# A nanobody against a Bradyrhizobium ligase-family protein

A leucine on a target helix, lying between a nonpolar loop and a cluster of polar side chains, marks this binding site. The target is an ATP-dependent DNA ligase family profile domain-containing protein from an unclassified Bradyrhizobium, possibly just one domain of it. The binder is a 115-residue nanobody, numbered sequentially rather than by an antibody scheme. All structures and outcomes here are computed, and experiments might disagree with them.

Target sequence: MMVMQENDRVRLITKGGLDWSKRFPWIVESALKLRQQQFILDGEAVVLGVDGMSDFDALHSREHDQEAQFFAFDMLAGGGDDFRRLPLLLRKQNLAALLARGADGIHAHRSNKARSAPICFATPA

Starting binder: QVQLQESGGGLVQPGGSLRLSCAASGSVFSILTMGWYRQPPGKQREWVATITDGGKLFYADSVKGRFAISRDNAKNTVYLQMNDLKPEDTAVYYCNAVSDSEPSWGQGTQVTVSS

Folding the sequences together gives this model.
Amino acid sequence: MMVMQENDRVRLITKGGLDWSKRFPWIVESALKLRQQQFILDGEAVVLGVDGMSDFDALHSREHDQEAQFFAFDMLAGGGDDFRRLPLLLRKQNLAALLARGADGIHAHRSNKARSAPICFATPA
Amino acid sequence: QVQLQESGGGLVQPGGSLRLSCAASGSVFSILTMGWYRQPPGKQREWVATITDGGKLFYADSVKGRFAISRDNAKNTVYLQMNDLKPEDTAVYYCNAVSDSEPSWGQGTQVTVSS
């Protein structure tokens, strides 16, 4: 799922192109609290169980949609600039900078892995 | 907040060289990376080069081997040495800093490569 912010507008777009912005209000509220007003994040929506682990059944039931949080893997755009041509390390550094002060409903993924790019800077510039 | 001031732009012939400077002031201890973007006439702004706080260097493919980014930590200044300049390097060059808040941008310096 992508979290897309343009000033005061936040959209939650699934891989299939569905807009889930009304489904996950805490993710939307948290995105609006970040210090940048233009970005695209790639990641996943998660409902945490009482043990702090991902509760997949709670997410699928849709009874806990107001409790869903976002775990970001990658930053695809920021400040009006397209980051897809940046090296992965720099995209992850921009993501870490965006999330450094935190918001309760949006976090960096534990591994902070990019979704698609495992080896990207083995060749120096 | 971080403030950035670029300098060193100008008019140069093809094959010539320029050195751009970017001085950072304000909350400089929060800076994670500094770098350069450029906006060619009628085109979108594009990434050029970046230096991290650990000193790792990154370059866009179009400038590799011709441009060199460096940093003077005592002056909070980043440099872009541009060699073997080509007409396609003509652009407004912007300094950029990434910190724990919104990215900071300079006002830009014009580089024109023309015979």

That leucine is the target's Leu90. Binder Trp47, Thr50 and Phe58 rest against it, with Trp47 also reaching target Leu86 and Pro87, and Phe58 reaching Pro87 and Leu89. Binder framework residues Tyr37, Arg45 and Trp105 surround target Asp81, Arg45 forming a salt bridge. In CDR3, Val98 meets target Asn94, and Asp100 pairs with target Arg101.

Every mutation is in the binder, and each variant is made from and compared with the incumbent, the best design so far.

## The CDRs along the target helix

Q: What happens on mutating threonine 33 to tyrosine, valine 98 to serine and serine 99 to arginine?

A: The variant is predicted to bind far worse. Previously, binder Thr33 grazes target Gln93, Val98 rests on Asn94 and Ser99 skims Ala97. Now no reliable arrangement emerges. Added bulk or the lost valine surface could be responsible.

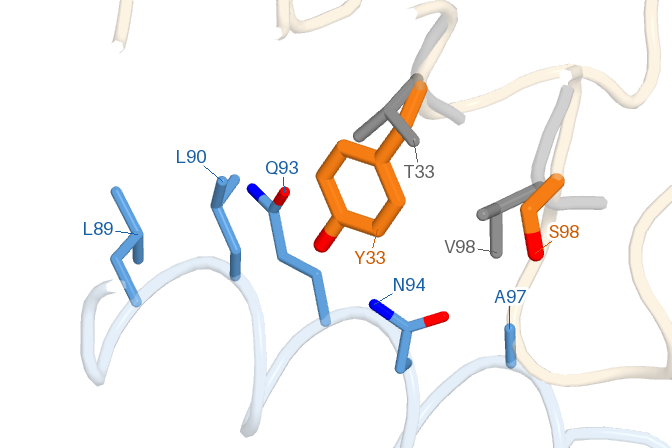
Threonine 33 to tyrosine and valine 98 to serine near target Gln93 and Asn94, with old side chains gray, new ones orange and target residues blue. Only one of the repeated predictions is pictured each time, with dashes for its possible hydrogen bonds; only those that persist from model to model count as bonds in the text.

Q: What about threonine 52 to valine, serine 101 to aspartate and glutamate 102 to glutamine?

A: Predicted affinity is about unchanged. Binder Val52 brushes target Leu90 and Gln93, as threonine does. Asp101 comes near target Arg35 and Arg101 without forming a salt bridge, while Gln102 loosens the contact with Arg35. The binder repositions, and its Pro103 eases away from target Gln36. The incumbent stays.

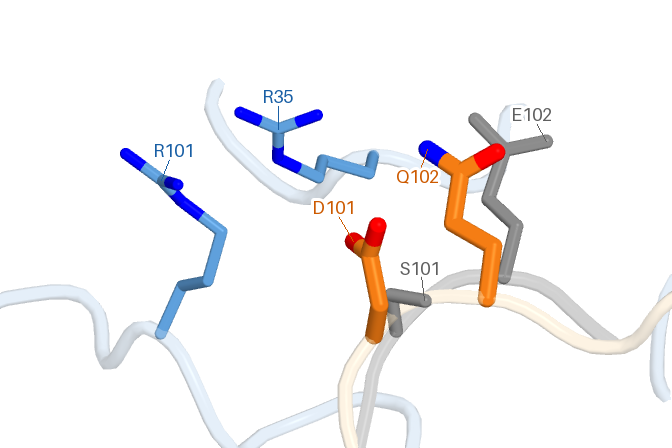
Glutamate 102 to glutamine and serine 101 to aspartate, with target Arg35 and Arg101.

Q: How do threonine 52 to valine, phenylalanine 58 to isoleucine and valine 98 to glutamine fare?

A: The predicted effect is strongly negative. The binder has no dependable placement. Val52 is tolerated in the previous variant, so suspicion falls on losing the Phe58 ring from the target's nonpolar patch, or Val98 from Asn94.

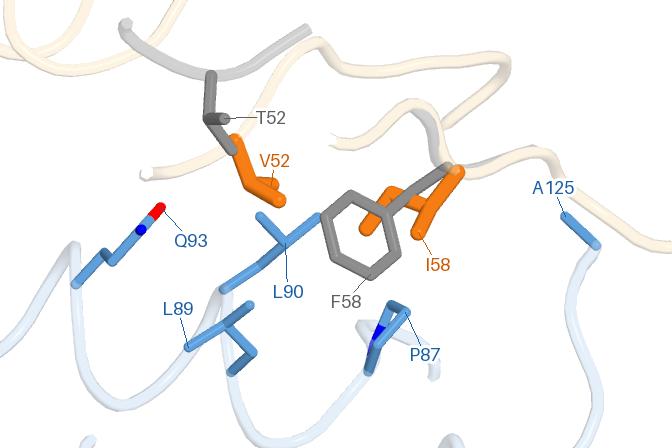
Phenylalanine 58 to isoleucine and threonine 52 to valine, with target Pro87, Leu89, Leu90 and Gln93.

Q: What does threonine 33 to serine do?

A: Predicted affinity increases. Where threonine only grazes target Gln93, serine makes a hydrogen bond to it. Dropping the methyl group may free the hydroxyl to face the glutamine. Although binder Pro103 loosens from target Gln36, this variant becomes the incumbent.

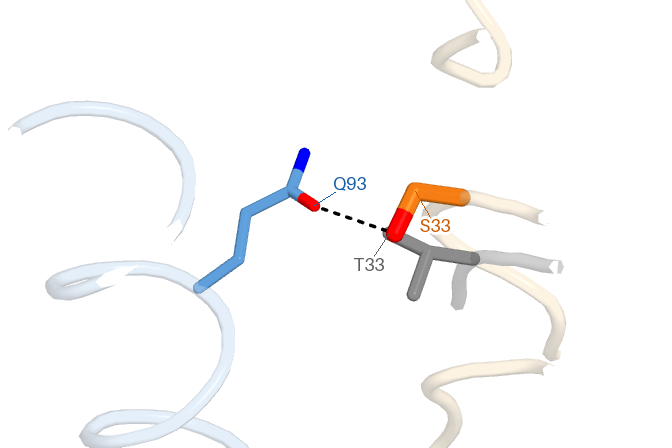
Threonine 33 to serine, with target Gln93.

## CDR2 and the nonpolar patch

Q: What follows from leucine 32 to phenylalanine, phenylalanine 58 to tryptophan and aspartate 100 to glycine?

A: This is expected to be a much weaker binder, and its placement is uncertain. In the incumbent, binder Leu32 brushes target Gln93, and Asp100 now only skims Ala97 and Ala100. Phe58 has the most contact to lose, and tryptophan may be too large there, but the three mutations cannot be separated.

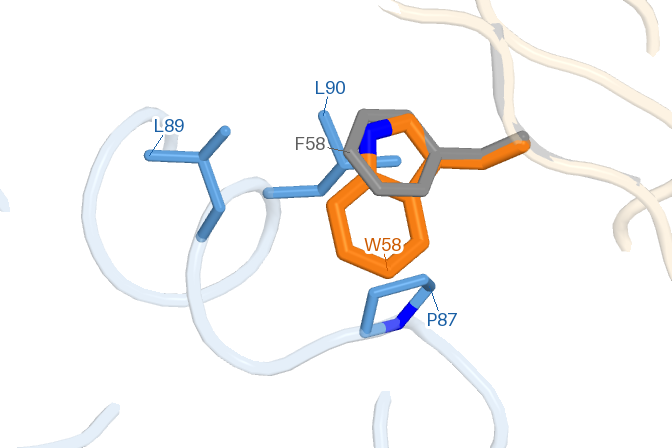
Phenylalanine 58 to tryptophan, with target Pro87, Leu89 and Leu90.

Q: And phenylalanine 58 to histidine, serine 101 to valine and glutamate 102 to glutamine?

A: Predicted affinity decreases sharply. No convincing complex forms. Histidine offers a smaller, polar ring to the target's proline and leucines, a plausible mismatch. However, the mutations also replace binder Glu102, which lies against target Arg35, and Ser101, near Ala97.

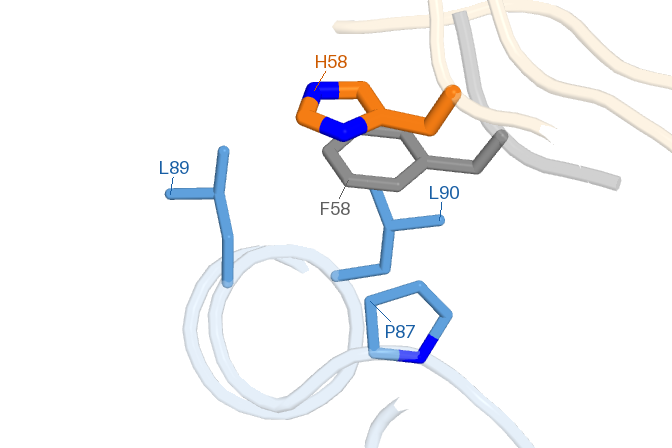
Phenylalanine 58 to histidine, with target Pro87, Leu89 and Leu90.

Q: What does phenylalanine 58 to isoleucine do by itself?

A: It is predicted to bind far worse. This mutation alone leaves the binder without a reliable placement, so it could account for the earlier triple variant containing it. Hydrophobicity is evidently not enough: a flat ring probably spans target Pro87, Leu89 and Leu90 in a way a branched chain cannot.

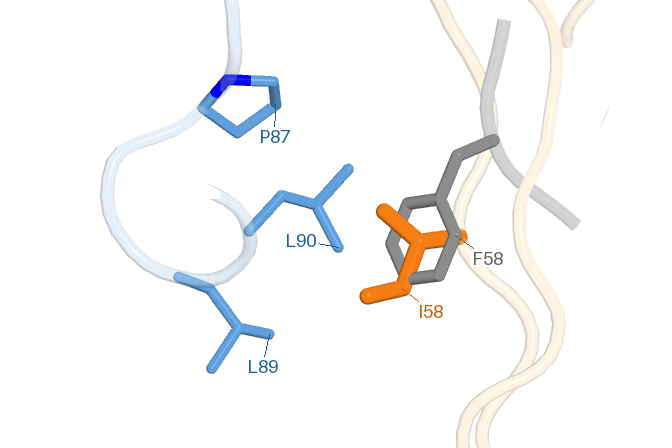
Phenylalanine 58 to isoleucine, with target Pro87, Leu89 and Leu90.

## CDR3 and the rim of the site

Q: What is the effect of proline 103 to threonine?

A: The predicted effect is positive. Threonine keeps proline's light contacts with target Gln36 and Asn94 and adds one with Ala97. The binder resettles: its Gln44 gains a hydrogen bond to the backbone of target Gly80, while its Glu102 withdraws from Arg35. Releasing proline's backbone constraint may allow this fit. The new incumbent carries Ser33 and Thr103.

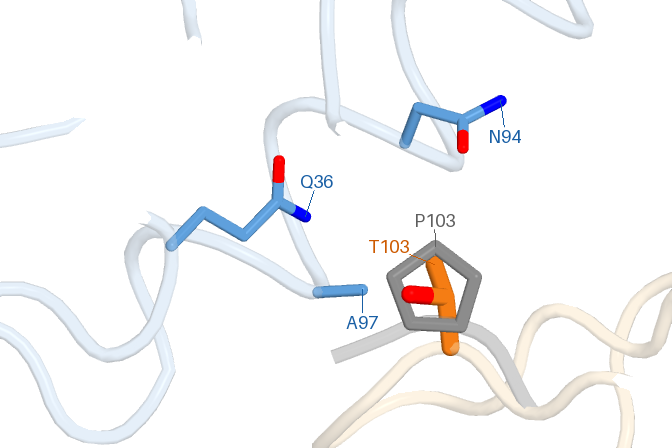
Proline 103 to threonine, with target Gln36, Asn94 and Ala97.

Q: How do serine 30 to alanine, glycine 54 to serine and serine 101 to threonine compare?

A: The variant is predicted to bind about as well. Binder position 30 has no lasting contact either way, and position 54 loses a faint one with target Ala117 and Ile119. As the binder shifts, Thr101 settles against target Ala100, which serine only brushes. These peripheral changes are not kept.

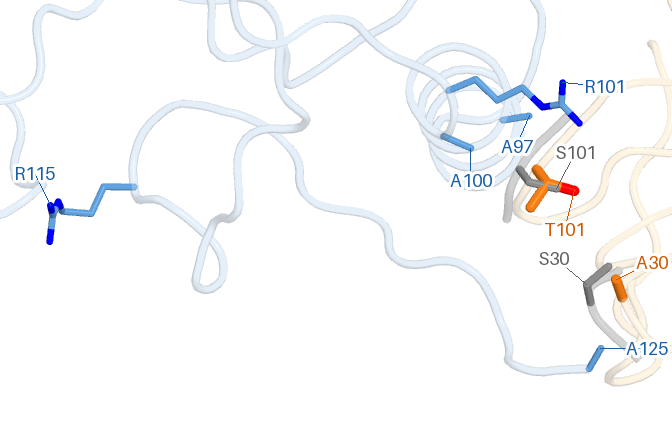
Serine 101 to threonine and serine 30 to alanine, with target Ala97, Ala100, Arg101, Arg115 and Ala125.

Q: What about isoleucine 31 to glutamate?

A: Predicted affinity falls steeply. The complex becomes uncertain, although binder Ile31 has no persistent target contact, so contacts do not explain the result. Perhaps isoleucine supports the shape of CDR1.

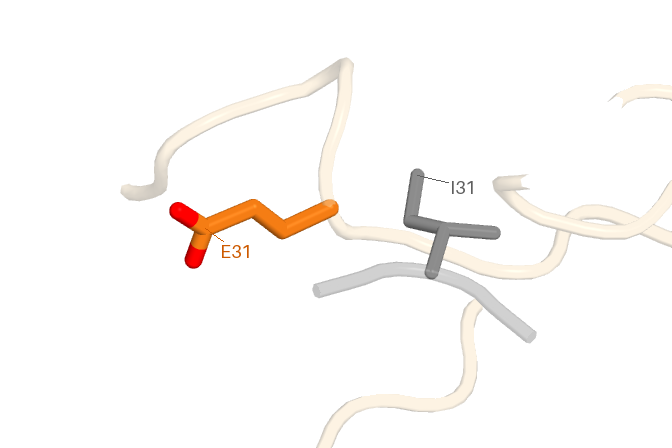
Isoleucine 31 to glutamate, with no target residue close enough to draw.

Q: How does phenylalanine 58 to methionine fare?

A: It is expected to be a far weaker binder. Methionine still meets target Pro87 and Leu90 but misses Leu89. The binder moves, gaining a hydrogen bond from Thr103 to target Asn94 while losing both the Tyr37 contact with Asp81 and the Gln44 bond to Gly80. The phenyl ring seems to help position the whole binder.

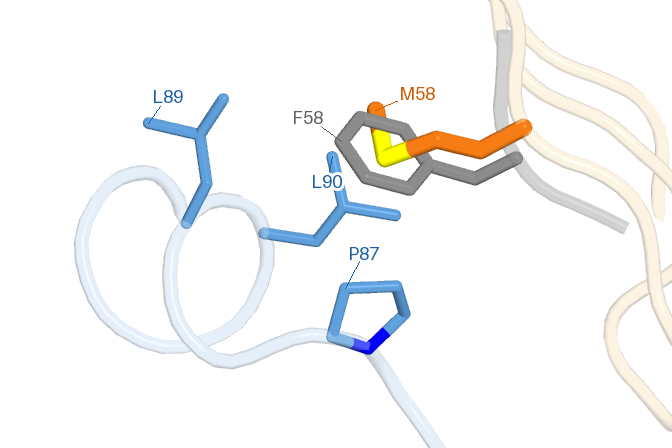
Phenylalanine 58 to methionine, with target Pro87, Leu89 and Leu90.

Q: What happens with serine 99 to phenylalanine?

A: The variant is predicted to bind worse. The ring merely skims target Ala97, as serine does, so its bulk buys no new contact. The contacts leave the loss itself unexplained.

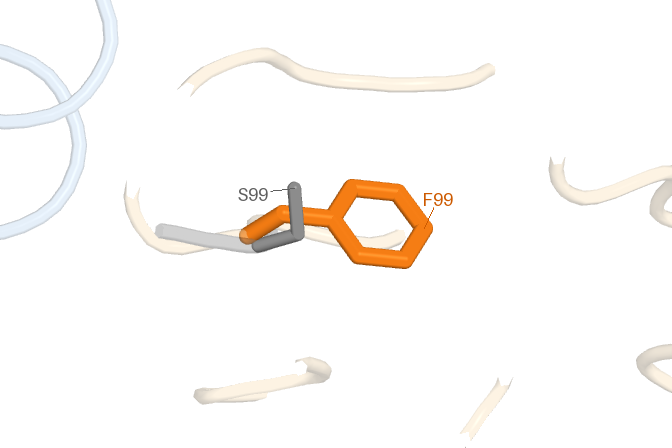
Serine 99 to phenylalanine, with no target residue close enough to draw.

Q: What does threonine 103 to methionine do?

A: Predicted affinity decreases. Methionine presses more closely against target Gln36 and Asn94, but binder Tyr37 loses Asp81 and Gln44 loses its bond to Gly80. The longer side chain apparently gains local contact at the framework's expense.

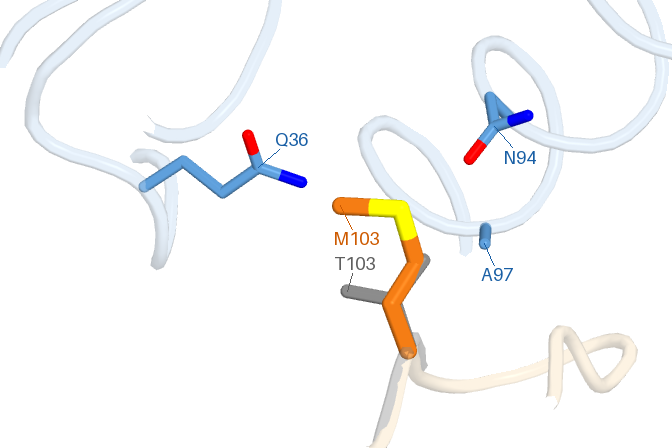
Threonine 103 to methionine, with target Gln36, Asn94 and Ala97.

Q: And serine 101 to arginine?

A: The predicted effect is neutral. Serine's light contacts with target Ala97 and Ala100 give way to a positive charge near the target's own Arg101, and the binder shifts. Flexible side chains at the rim may soften the repulsion. The incumbent stands.

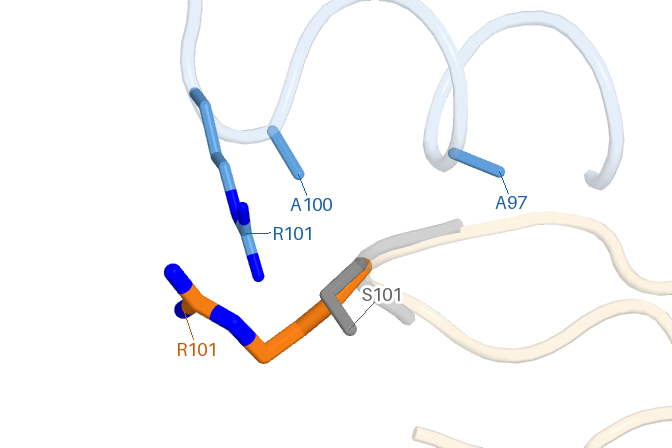
Serine 101 to arginine, with target Ala97, Ala100 and Arg101.

## Around Leu90, Asn94 and Ala97

Q: What results from threonine 50 to isoleucine?

A: It is predicted to bind much worse. Binder Thr50 sits against target Leu90, yet isoleucine yields no trustworthy complex. Although leucine usually suits a nonpolar partner, this position may lack room or need its hydroxyl.

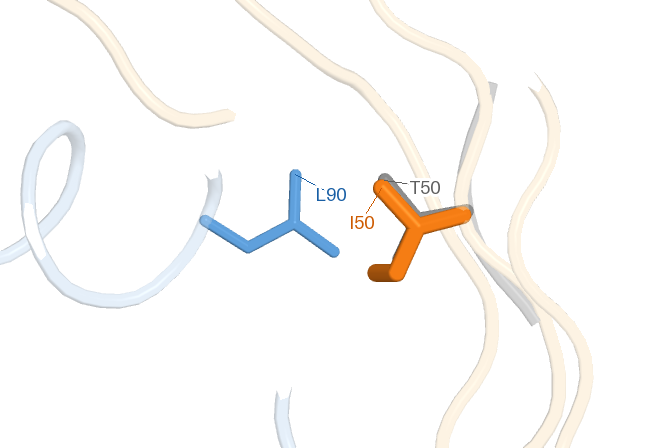
Threonine 50 to isoleucine, with target Leu90.

Q: What about phenylalanine 29 to tryptophan, aspartate 100 to phenylalanine and glutamate 102 to glycine?

A: The predicted effect is heavily negative. Beforehand, binder Phe29 rests on target Pro124, while Asp100 and Glu102 lightly touch the helix around Ala97. Afterwards the binder's position is unresolved. Larger rings or a floppier CDR3 could each contribute.

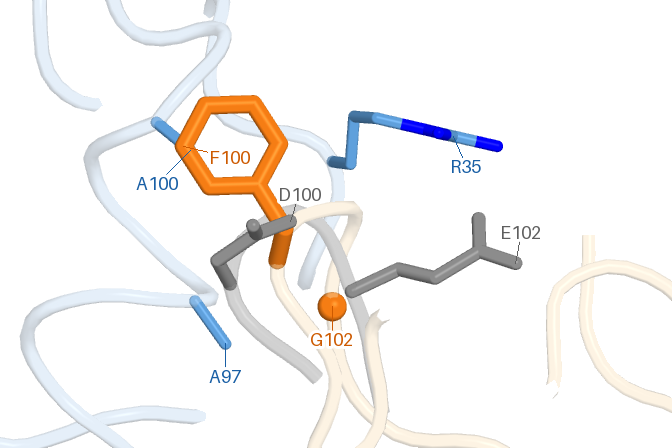
Aspartate 100 to phenylalanine and glutamate 102 to glycine, with target Arg35, Ala97 and Ala100.

Q: How does serine 99 to tyrosine compare?

A: This is expected to be a weaker binder. Like serine and phenylalanine, tyrosine only grazes target Ala97. Both rings lose ground without any visible change in contact, possibly by disturbing CDR3.

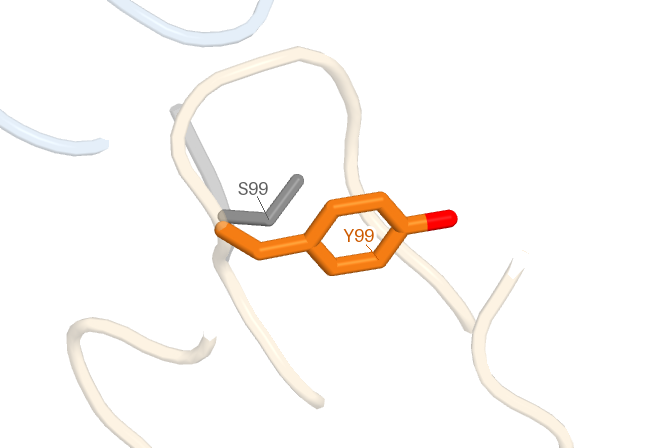
Serine 99 to tyrosine, with no target residue close enough to draw.

Q: What do threonine 50 to serine, valine 98 to isoleucine and aspartate 100 to histidine do?

A: Together they are predicted to bind better. The binder shifts, and its Ser50 touches target Leu90 more lightly than threonine does. Ile98 keeps valine's contacts with Gln93 and Asn94, and His100 skims Ala96, Ala97 and Ala100, like aspartate. Extra room at 50 or extra surface at 98 may help, but no mutation is isolated. This variant becomes the incumbent.

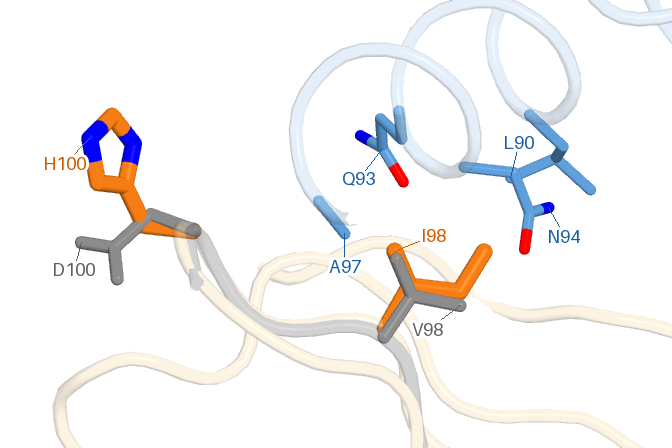
Valine 98 to isoleucine and aspartate 100 to histidine, with target Leu90, Gln93, Asn94 and Ala97.

## What the target wants

That last variant is the best overall, carrying Ser33, Ser50, Ile98, His100 and Thr103. It is predicted to bind far better than the start, with a confidently modelled interface.

Final binder: QVQLQESGGGLVQPGGSLRLSCAASGSVFSILSMGWYRQPPGKQREWVASITDGGKLFYADSVKGRFAISRDNAKNTVYLQMNDLKPEDTAVYYCNAISHSETSWGQGTQVTVSS

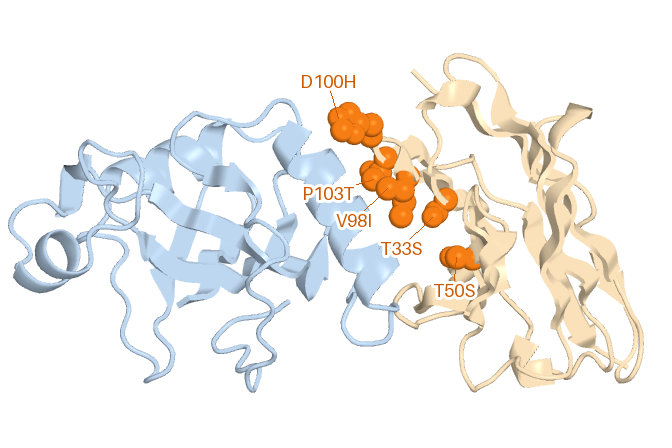
The final complex, with the target pale blue, the binder pale orange and side chains that differ from the start as orange spheres.

The predictions favor aromatic cover for the target's nonpolar patch: binder Trp47 over Leu86, Pro87 and Leu90, and Phe58 over Pro87 and Leu89. Binder Tyr37 and positively charged Arg45 hold target Asp81, though neither they nor Trp47 are tested by mutation. Along the helix, the favored arrangement has Ser33 hydrogen-bonding to target Gln93, Leu32 beside it, and branched, nonpolar Ile98 against Gln93 and Asn94. Small hydroxyl-bearing residues suit binder positions 50 and 103, while position 101 accepts varied chemistry.

The predictions argue against replacing binder Phe58, putting glutamate at 31, or adding bulk as isoleucine at 50, an aromatic ring at 99 or methionine at 103.